Client: The target is the ricin B-like lectin from Dichomitus squalens: MTTVASGVYFIKAFAALTVLTLLNGTMVQGDAKRDLTDPSVISQLWVVAQVNGTSLYTIENAQGGTFLDLLGGSNASATPVVGNSQSGSSVQQWSFMPTSANTTYTIVNSATNTVIDLLAGGTADGTAVNGWEYTGPTNTNQVWDLVRVGAAEFTRNK

The starting nanobody, numbered sequentially like the target, is: EVQLVESGGGLVQPGGSLRLSCTTSTSWSHVRYVGWYRQAPGKQRELVASIRRSRLKIYADSMKGRFTISRDNARNTVFLEMNNLTTEDTAVYYCNAFVNPGGELDYNYWGQGTQVTVSS

The predicted pose of the binder on its target:
């Protein structure tokens, strides 16, 4: 098991160099990484928080507070990754499996054992991001670099 | 037109504390984000701390535990409390705000900067 420090991250595709981006509070896609001074960057910032007493994590979008989820809780390949209201379900819990370089991760859904996949390794804005069957450590479409921005603190109940 | 008014910079001994203030001229409902950035001579501008309308606070890791960002909604003011300052904290500190006055666009405003100098 690996330990990722809780905090705020960009989640960057290792090969494509685009980042997970929440569109309109619901759809997750790959978009070009924005500068921290860009007002739209908040849709590309993810609060990664360890679930207390486990090696699992929630991944909450900073814009609207929705959690990384799989549409319908499906384990089928090509299942859209979405943002959803916090449910406490294992479908909103993820683990980080180190790759061979130990600097990047495959992101595994606790409920389905499928992984976050960037469709065809596309580099264009709007590239689909799906839950997909794990296809091995060399498939860079399933390899993500957690680029730390800092620590998160909320002033409301969690 | 939105104005940012910064205050609180100055000279302080190592281990000392300062509080920076950034006051916006518009209601908090129009301000989506207020951030503090700093720039030391010869270095790139870097994020120190930020706060959003959603009450999410973000701190650069090197400031965690030493700096606290907070807001006073009644005064449209964001504070940066800086404790246990070291010479490495010497920089010009800038307030940055993203404001949506009710349209489709966010407008990006920067303050003029306030100097913080930590020296013995």
């Amino acid at each position: 098991m690996t330990t990722v420090a809780s905090g705020v991250y960009f989640i960057k595709a290792f090969a494509a160099l685009t980042v997970l981006t929440l569109l309109n509070g619901t759809m997750v896609q790959g978009d070009a990484k924005r500068d921290l001074t860009d007002p739209s960057v908040i849709s590309q910032l993810w609060v990664v928080a360890q679930v207390n007493g486990t090696s699992l994590y929630t991944i909450e979008n900073a814009q609207g507070g929705t959690f990384l989820d799989l549409l319908g809780g499906s384990n089928a390949s090509a299942t859209p990754v979405v943002g959803n209201s916090q449910s406490g379900s294992s479908v909103q819990q993820w683990s980080f499996m180190p790759t061979s370089a130990n600097t990047t991760y495959t992101i595994v859904n606790s409920a389905t054992n499928t992984v976050i996949d960037l469709l065809a390794g596309g580099t264009a804005d709007g590239t689909a991001v799906n839950g997909w069957e794990y296809t091995g450590p060399t498939n860079t479409n399933q390899v993500w670099d957690l680029v730390r921005v800092g620590a998160a603190e909320f002033t409301r109940n969690k | 037109e939105v104005q940012l008014v910064e205050s609180g910079g100055g000279l302080v001994q190592p281990g000392g504390s300062l509080r920076l203030s950034c006051t916006t001229s518009t209601s908090w409902s129009h301000v989506r984000y207020v951030g503090w950035y700093r720039q030391a001579p010869g270095k790139q501008r870097e994020l120190v701390a930020s706060i959003r309308r959603s009450r999410l606070k973000i701190y650069a890791d090197s400031m965690k535990g030493r700096f606290t960002i907070s807001r006073d909604n009644a005064r449209n003011t964001v504070f940066l409390e800086m404790n246990n300052l070291t010479t490495e904290d010497t920089a010009v500190y800038y307030c940055n705000a993203f404001v949506n006055p009710g349209g489709e666009l966010d407008y990006n405003y920067w303050g003029q900067g306030t100097q913080v100098t930590v020296s013995s």

Consultant: Every structure and binding outcome here is predicted; none is measured.

Client: Does the R52K/D106L candidate hold the target more tightly?

Consultant: Seemingly not; its predicted grip loosens. Binder Arg52 rests against target Ile42, and binder Asp106 against target Pro39. With both replaced, no reliable pose emerges, and either edit could be responsible.

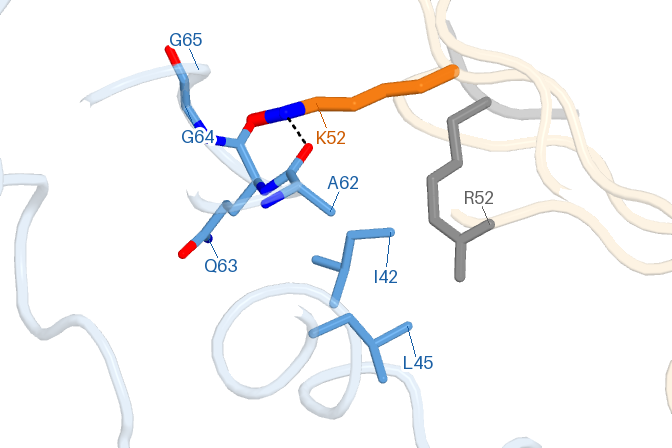
R52K near target Ile42 and Leu45, with the old side chain gray, the new orange and target residues blue. The close-ups each come from a single predicted structure, whose polar contacts are dashed; the text counts only contacts that most of the models share.

Client: If S54E/Y59S were made, would it lose grip?

Consultant: Yes, its grip is expected to loosen. Binder Ser54 only grazes the target, but Tyr59 packs against and hydrogen-bonds to target Glu153. Losing that ring may matter, though the candidate's placement is uncertain.

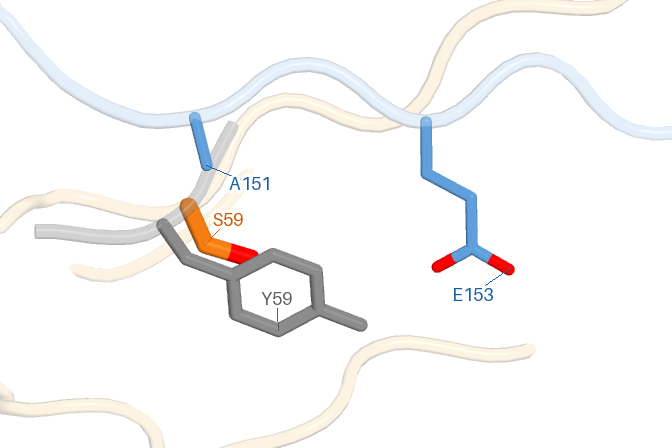
Y59S beside target Ala151 and Glu153.

Client: Does L56A/Y59W/N108S show enhanced affinity over the parent sequence?

Consultant: No, predicted affinity is greatly diminished, without a dependable pose. Binder Leu56 covers target Val47, Ala62 and Phe154. Alanine probably underfills this hydrophobic patch, although the other edits may contribute.

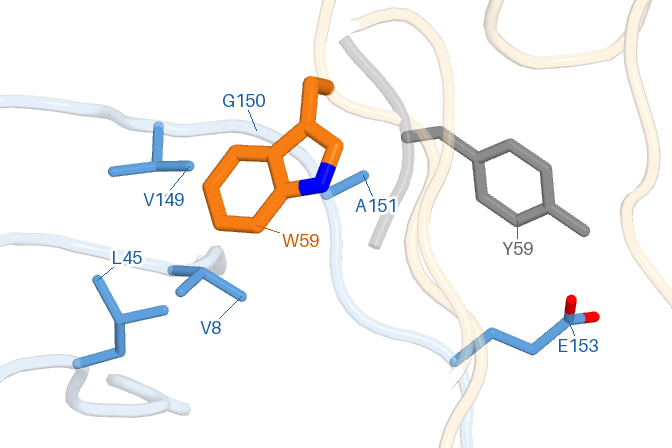
Y59W overlaid on the parent pose, near target Ala151 and Glu153.

Client: Is R53F/L56F/F98H a better binder than the parent sequence?

Consultant: Yes, it is predicted to be better, and becomes the parent sequence. Binder Phe56 covers the same patch as leucine, perhaps more fully. His98 keeps target Pro39 but gives up Thr37 and Asp38, while binder Phe53 has no stable contact. Binder Arg55 gains a backbone hydrogen bond with target Thr155. No edit can be credited alone.

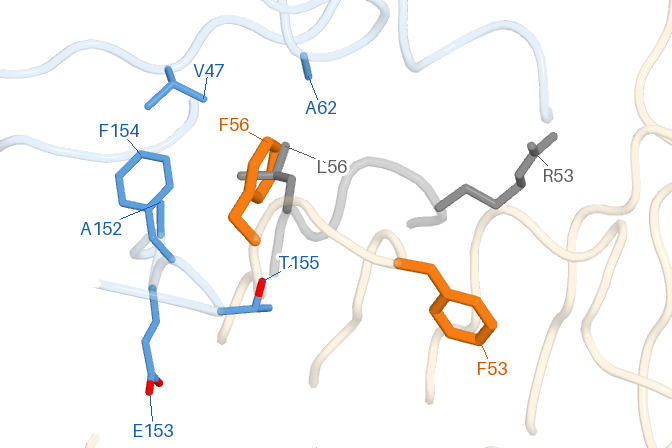
L56F and R53F, with target Val47, Ala62 and Phe154.

Client: Does K57V/N108Y raise, lower or preserve binding?

Consultant: It lowers predicted binding sharply. Binder Lys57 lies along target Glu153 and Thr155, and binder Asn108 hydrogen-bonds to target Thr37's backbone. Branched valine and bulky tyrosine may disturb these contacts, but their placement is unresolved.

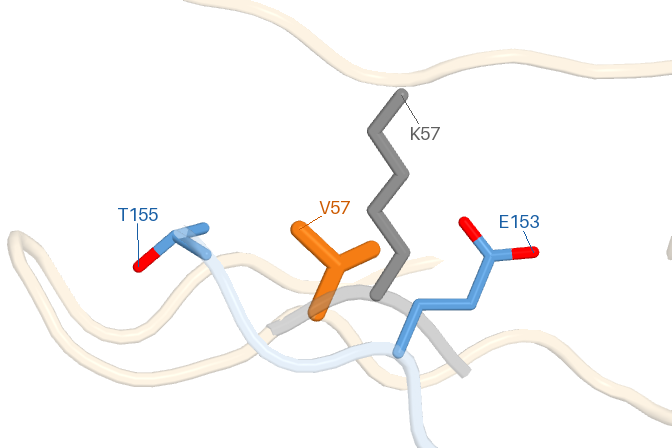
K57V beside target Glu153 and Thr155.

Client: What does S54Y/Y59N do to affinity?

Consultant: It lowers computed affinity. Binder Asn59 retains the backbone bond with target Ala151 but loses tyrosine's packing on Glu153, and binder Tyr54 merely brushes the target's tail. New contacts, including a salt bridge from binder Lys57 to target Glu153, apparently cannot compensate.

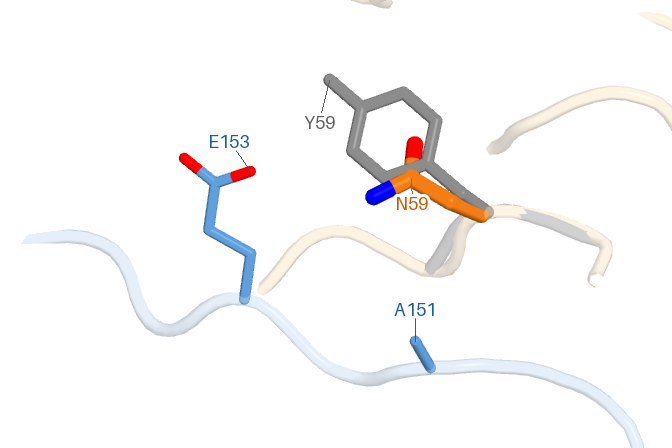
Y59N beside target Ala151 and Glu153.

Client: Does R55H/I58F hold on more tightly?

Consultant: Seemingly not; its modelled grip loosens greatly, leaving no trustworthy pose. Binder Arg55 bonds through its backbone to target Thr155, while binder Ile58 sits against target Val8 and Gly150, where a rigid ring may fit poorly.

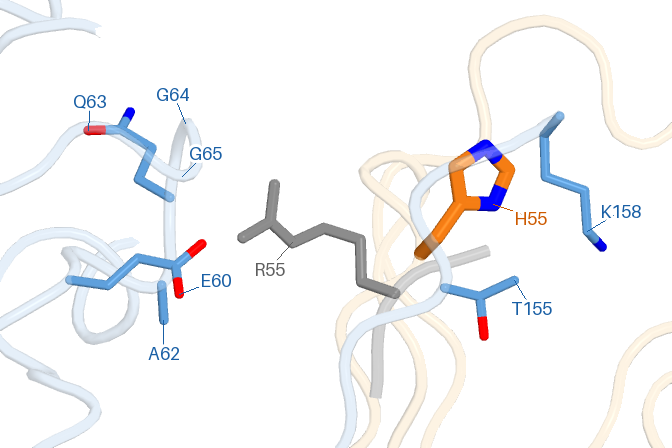
R55H near target Gln63 and Thr155.

Client: Would R55E/I58R lose grip?

Consultant: Yes, a large loss is predicted. The same binder positions now receive a charge reversal and an arginine facing nonpolar target Val8. Burying that charge is plausibly costly, though no firm pose confirms it.

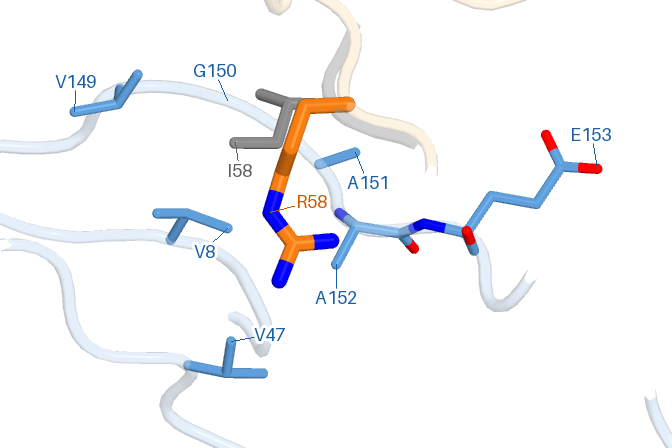
I58R overlaid on the parent pose, near target Val8 and Gly150.

Client: Does F56W/K57N/D106E enhance affinity?

Consultant: No, expected affinity is much diminished, and the pose is uncertain. Tryptophan may overfill binder Phe56's patch, asparagine may lose lysine's packing along target Glu153, and glutamate lengthens the side chain meeting target Pro39. Their effects cannot be separated.

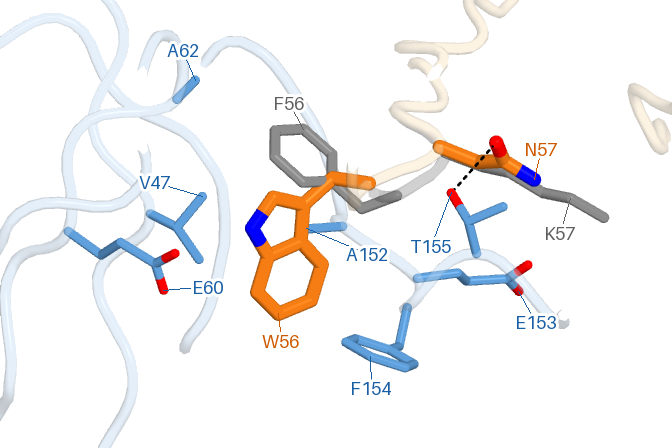
F56W and K57N near target Val47, Glu153 and Phe154.

Client: Is H98Y/N100L the better binder?

Consultant: No, it is predicted to be far poorer, with no settled placement. Binder His98 touches target Pro39, whereas binder Asn100 has no lasting contact. Tyrosine's size could be a problem, or leucine could alter CDR3's shape.

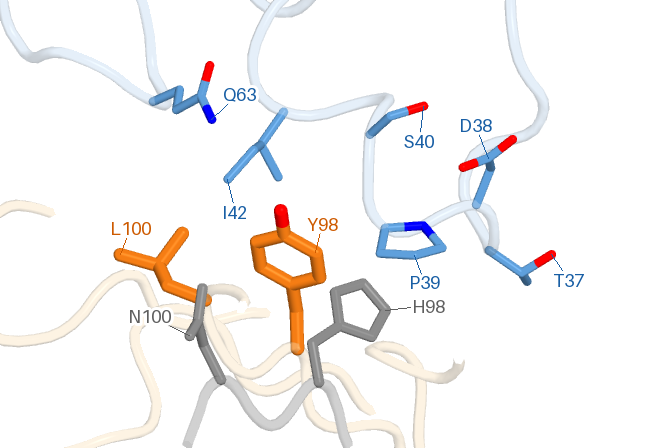
H98Y and N100L, with target Thr37, Asp38 and Pro39.

Client: Does H98K/D106N raise, lower or preserve binding?

Consultant: It greatly lowers modelled binding. Binder His98 and Asp106 both lean on target Pro39. Flexible lysine may replace a ring poorly there, but the candidate's contacts cannot be assigned.

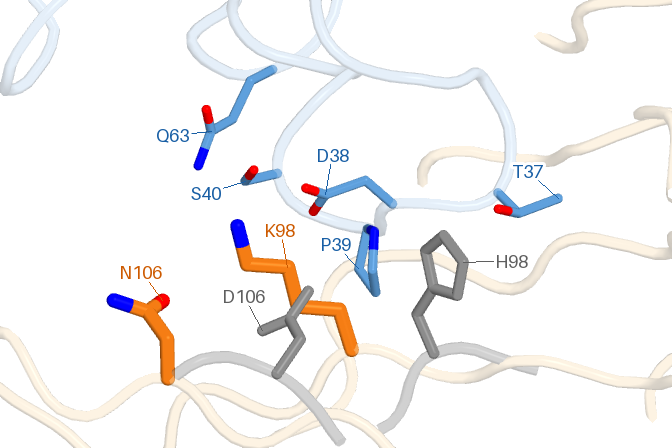
H98K and D106N around target Pro39.

Client: What does R52Y/E104D do to affinity?

Consultant: It raises predicted affinity, and both edits carry forward. Where binder Arg52 meets only target Ile42, Tyr52 spans target Pro39, Val41, Ile42 and Leu45 and hydrogen-bonds to Leu36's backbone. Binder Arg32, Tyr33 and Phe53 gain packing, while a few other contacts lapse. Tyrosine's ring and hydroxyl plausibly suit this nonpolar surface with exposed backbone. Binder position 104 stays without steady contact, though an indirect effect is possible.

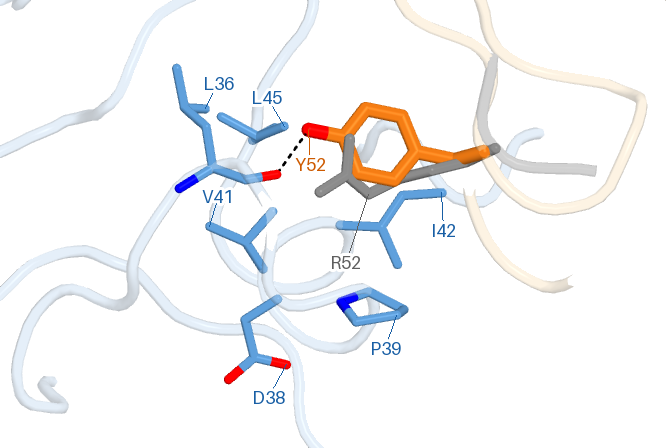
R52Y, with the old binder overlaid on the new pose, near target Leu36, Pro39 and Ile42.

Client: Does Y33W/R55L grip more tightly?

Consultant: Seemingly not; its computed grip is far looser. Binder Trp33 keeps target Thr37 but loses Pro39. Binder Leu55 keeps the backbone bond with target Thr155 but loses arginine's bond to Gln63. Binder Tyr52 also loses its hydrogen bond, suggesting wider disruption.

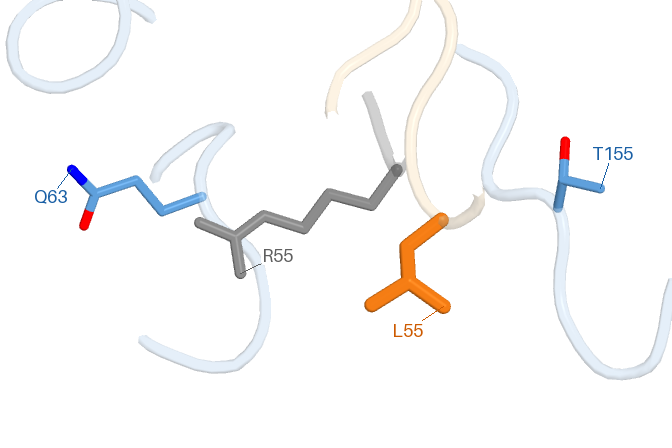
R55L beside target Gln63 and Thr155.

Client: Would K57F/Y59W lose grip?

Consultant: Yes, severely, according to the prediction. Binder Lys57 and Tyr59 pair backbone to backbone with target Glu153 and Ala151, like neighboring strands. Bulkier rings might upset that pairing; no convincing pose emerges.

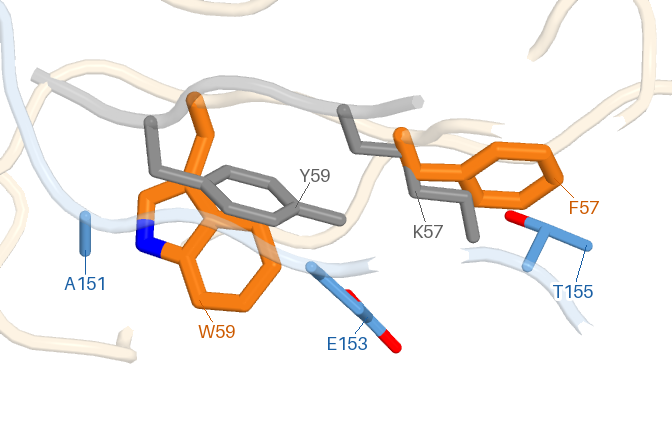
K57F and Y59W overlaid on the parent pose, beside target Ala151, Glu153 and Thr155.

Client: Does V31L/I58L show enhanced affinity?

Consultant: Yes, predicted affinity is enhanced, making this the parent sequence. Binder Leu58 keeps isoleucine's contacts with target Val8 and Val149 and adds Gly150, perhaps because its branching fits better. Binder Lys57 gains a salt bridge with target Glu153. Binder position 31 has no regular contact either way, but may contribute indirectly.

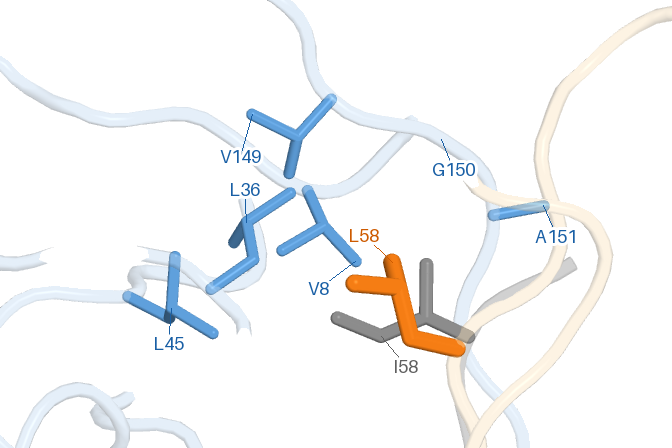
I58L near target Val8, Val149 and Gly150.

Client: Is F53S/N96L a better binder?

Consultant: No, the predictions put them on par, so the parent sequence stays. Binder Ser53 gives up phenylalanine's packing on target Pro39 and Ile42, while binder Leu96 turns a glancing contact with target Thr37 into packing. These may offset each other.

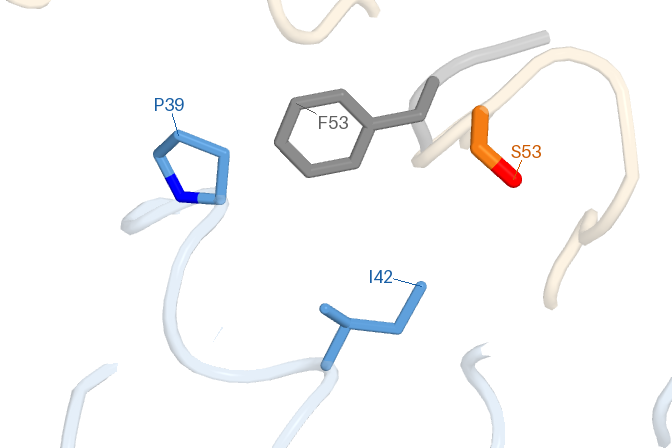
F53S beside target Pro39 and Ile42.

Client: Does Y33W/F56N/Y59F raise, lower or preserve binding?

Consultant: It lowers expected binding steeply, with no credible pose. Binder Phe56 now contacts target Val8, Val47, Ala62, Ala152 and Phe154, probably poor surroundings for polar asparagine. Enlarging binder Tyr33 beside target Pro39, or removing binder Tyr59's hydroxyl, could also hurt.

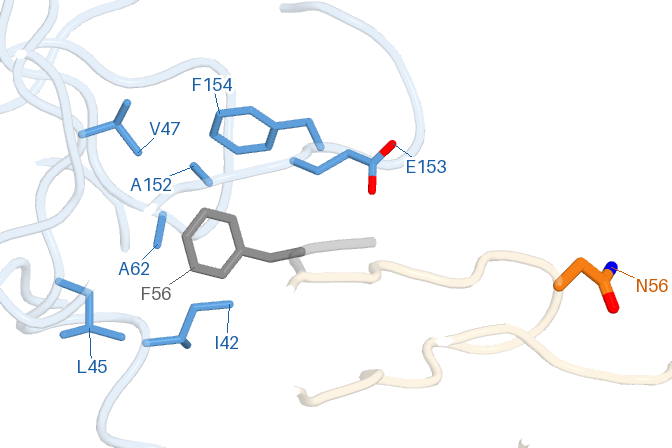
F56N overlaid on the parent pose, near target Val47, Ala62 and Phe154.

Client: What does Y33L/Y107G do to affinity?

Consultant: It raises modelled affinity, and both edits are kept. Binder Leu33 meets target Thr37 and Pro39 just as tyrosine does, and binder position 107 has no persistent contact before or after. The hydrogen bond to target Thr37's backbone passes from binder His98 to Asn108. These contacts do not clearly explain the gain.

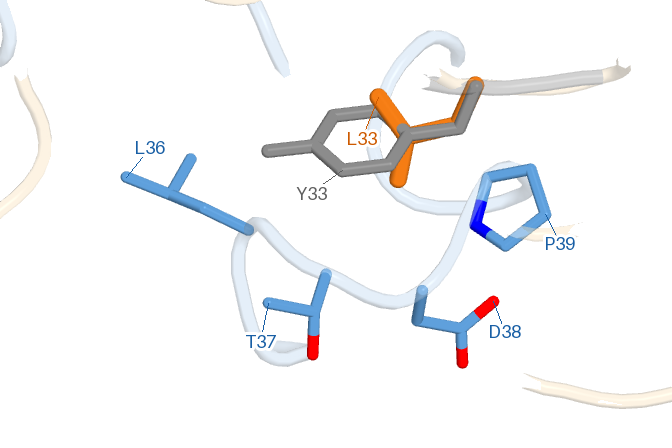
Y33L beside target Thr37 and Pro39.

Client: Which design is best overall?

Consultant: That last candidate, predicted to bind far better than the start, with a confidently modelled interface. It carries V31L/Y33L/R52Y/R53F/L56F/I58L/F98H/E104D/Y107G: EVQLVESGGGLVQPGGSLRLSCTTSTSWSHLRLVGWYRQAPGKQRELVASIYFSRFKLYADSMKGRFTISRDNARNTVFLEMNNLTTEDTAVYYCNAHVNPGGDLDGNYWGQGTQVTVSS

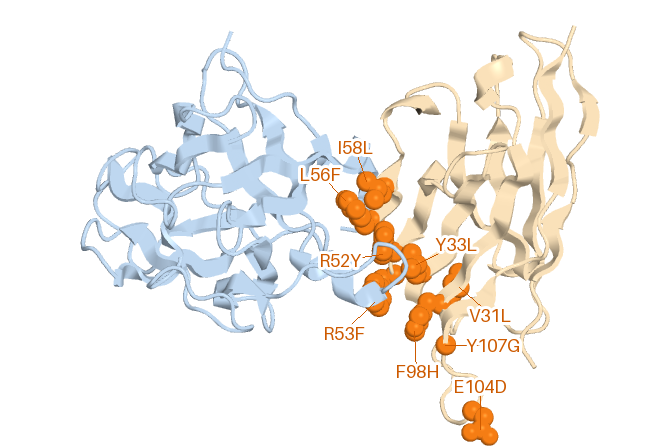
The final complex, with the target pale blue, the binder pale orange and side chains changed from the start as orange spheres.

Client: What does this target want from a binder?

Consultant: The predictions favor a CDR2 whose backbone at positions 55, 57 and 59 pairs with target Thr155, Glu153 and Ala151. Between these, hydrophobic binder Phe56 and Leu58 cover the patch around target Val8, Val47 and Phe154. Binder Lys57 and Asp61 supply charges complementary to target Glu153 and Arg148.

Around target Thr37, Pro39 and Ile42, they favor binder rings at 52, 53 and 98 (though 53 seems negotiable), leucine at 33, and hydrogen bonds from Tyr52 and Asn108 to the target's backbone.

They disfavor candidates with alanine, asparagine or tryptophan at binder position 56, phenylalanine or arginine at 58, tryptophan at 33, tyrosine or lysine at 98, or replacements for Arg55, Lys57 or Tyr59. Because every candidate combines edits, each single-position preference remains an inference.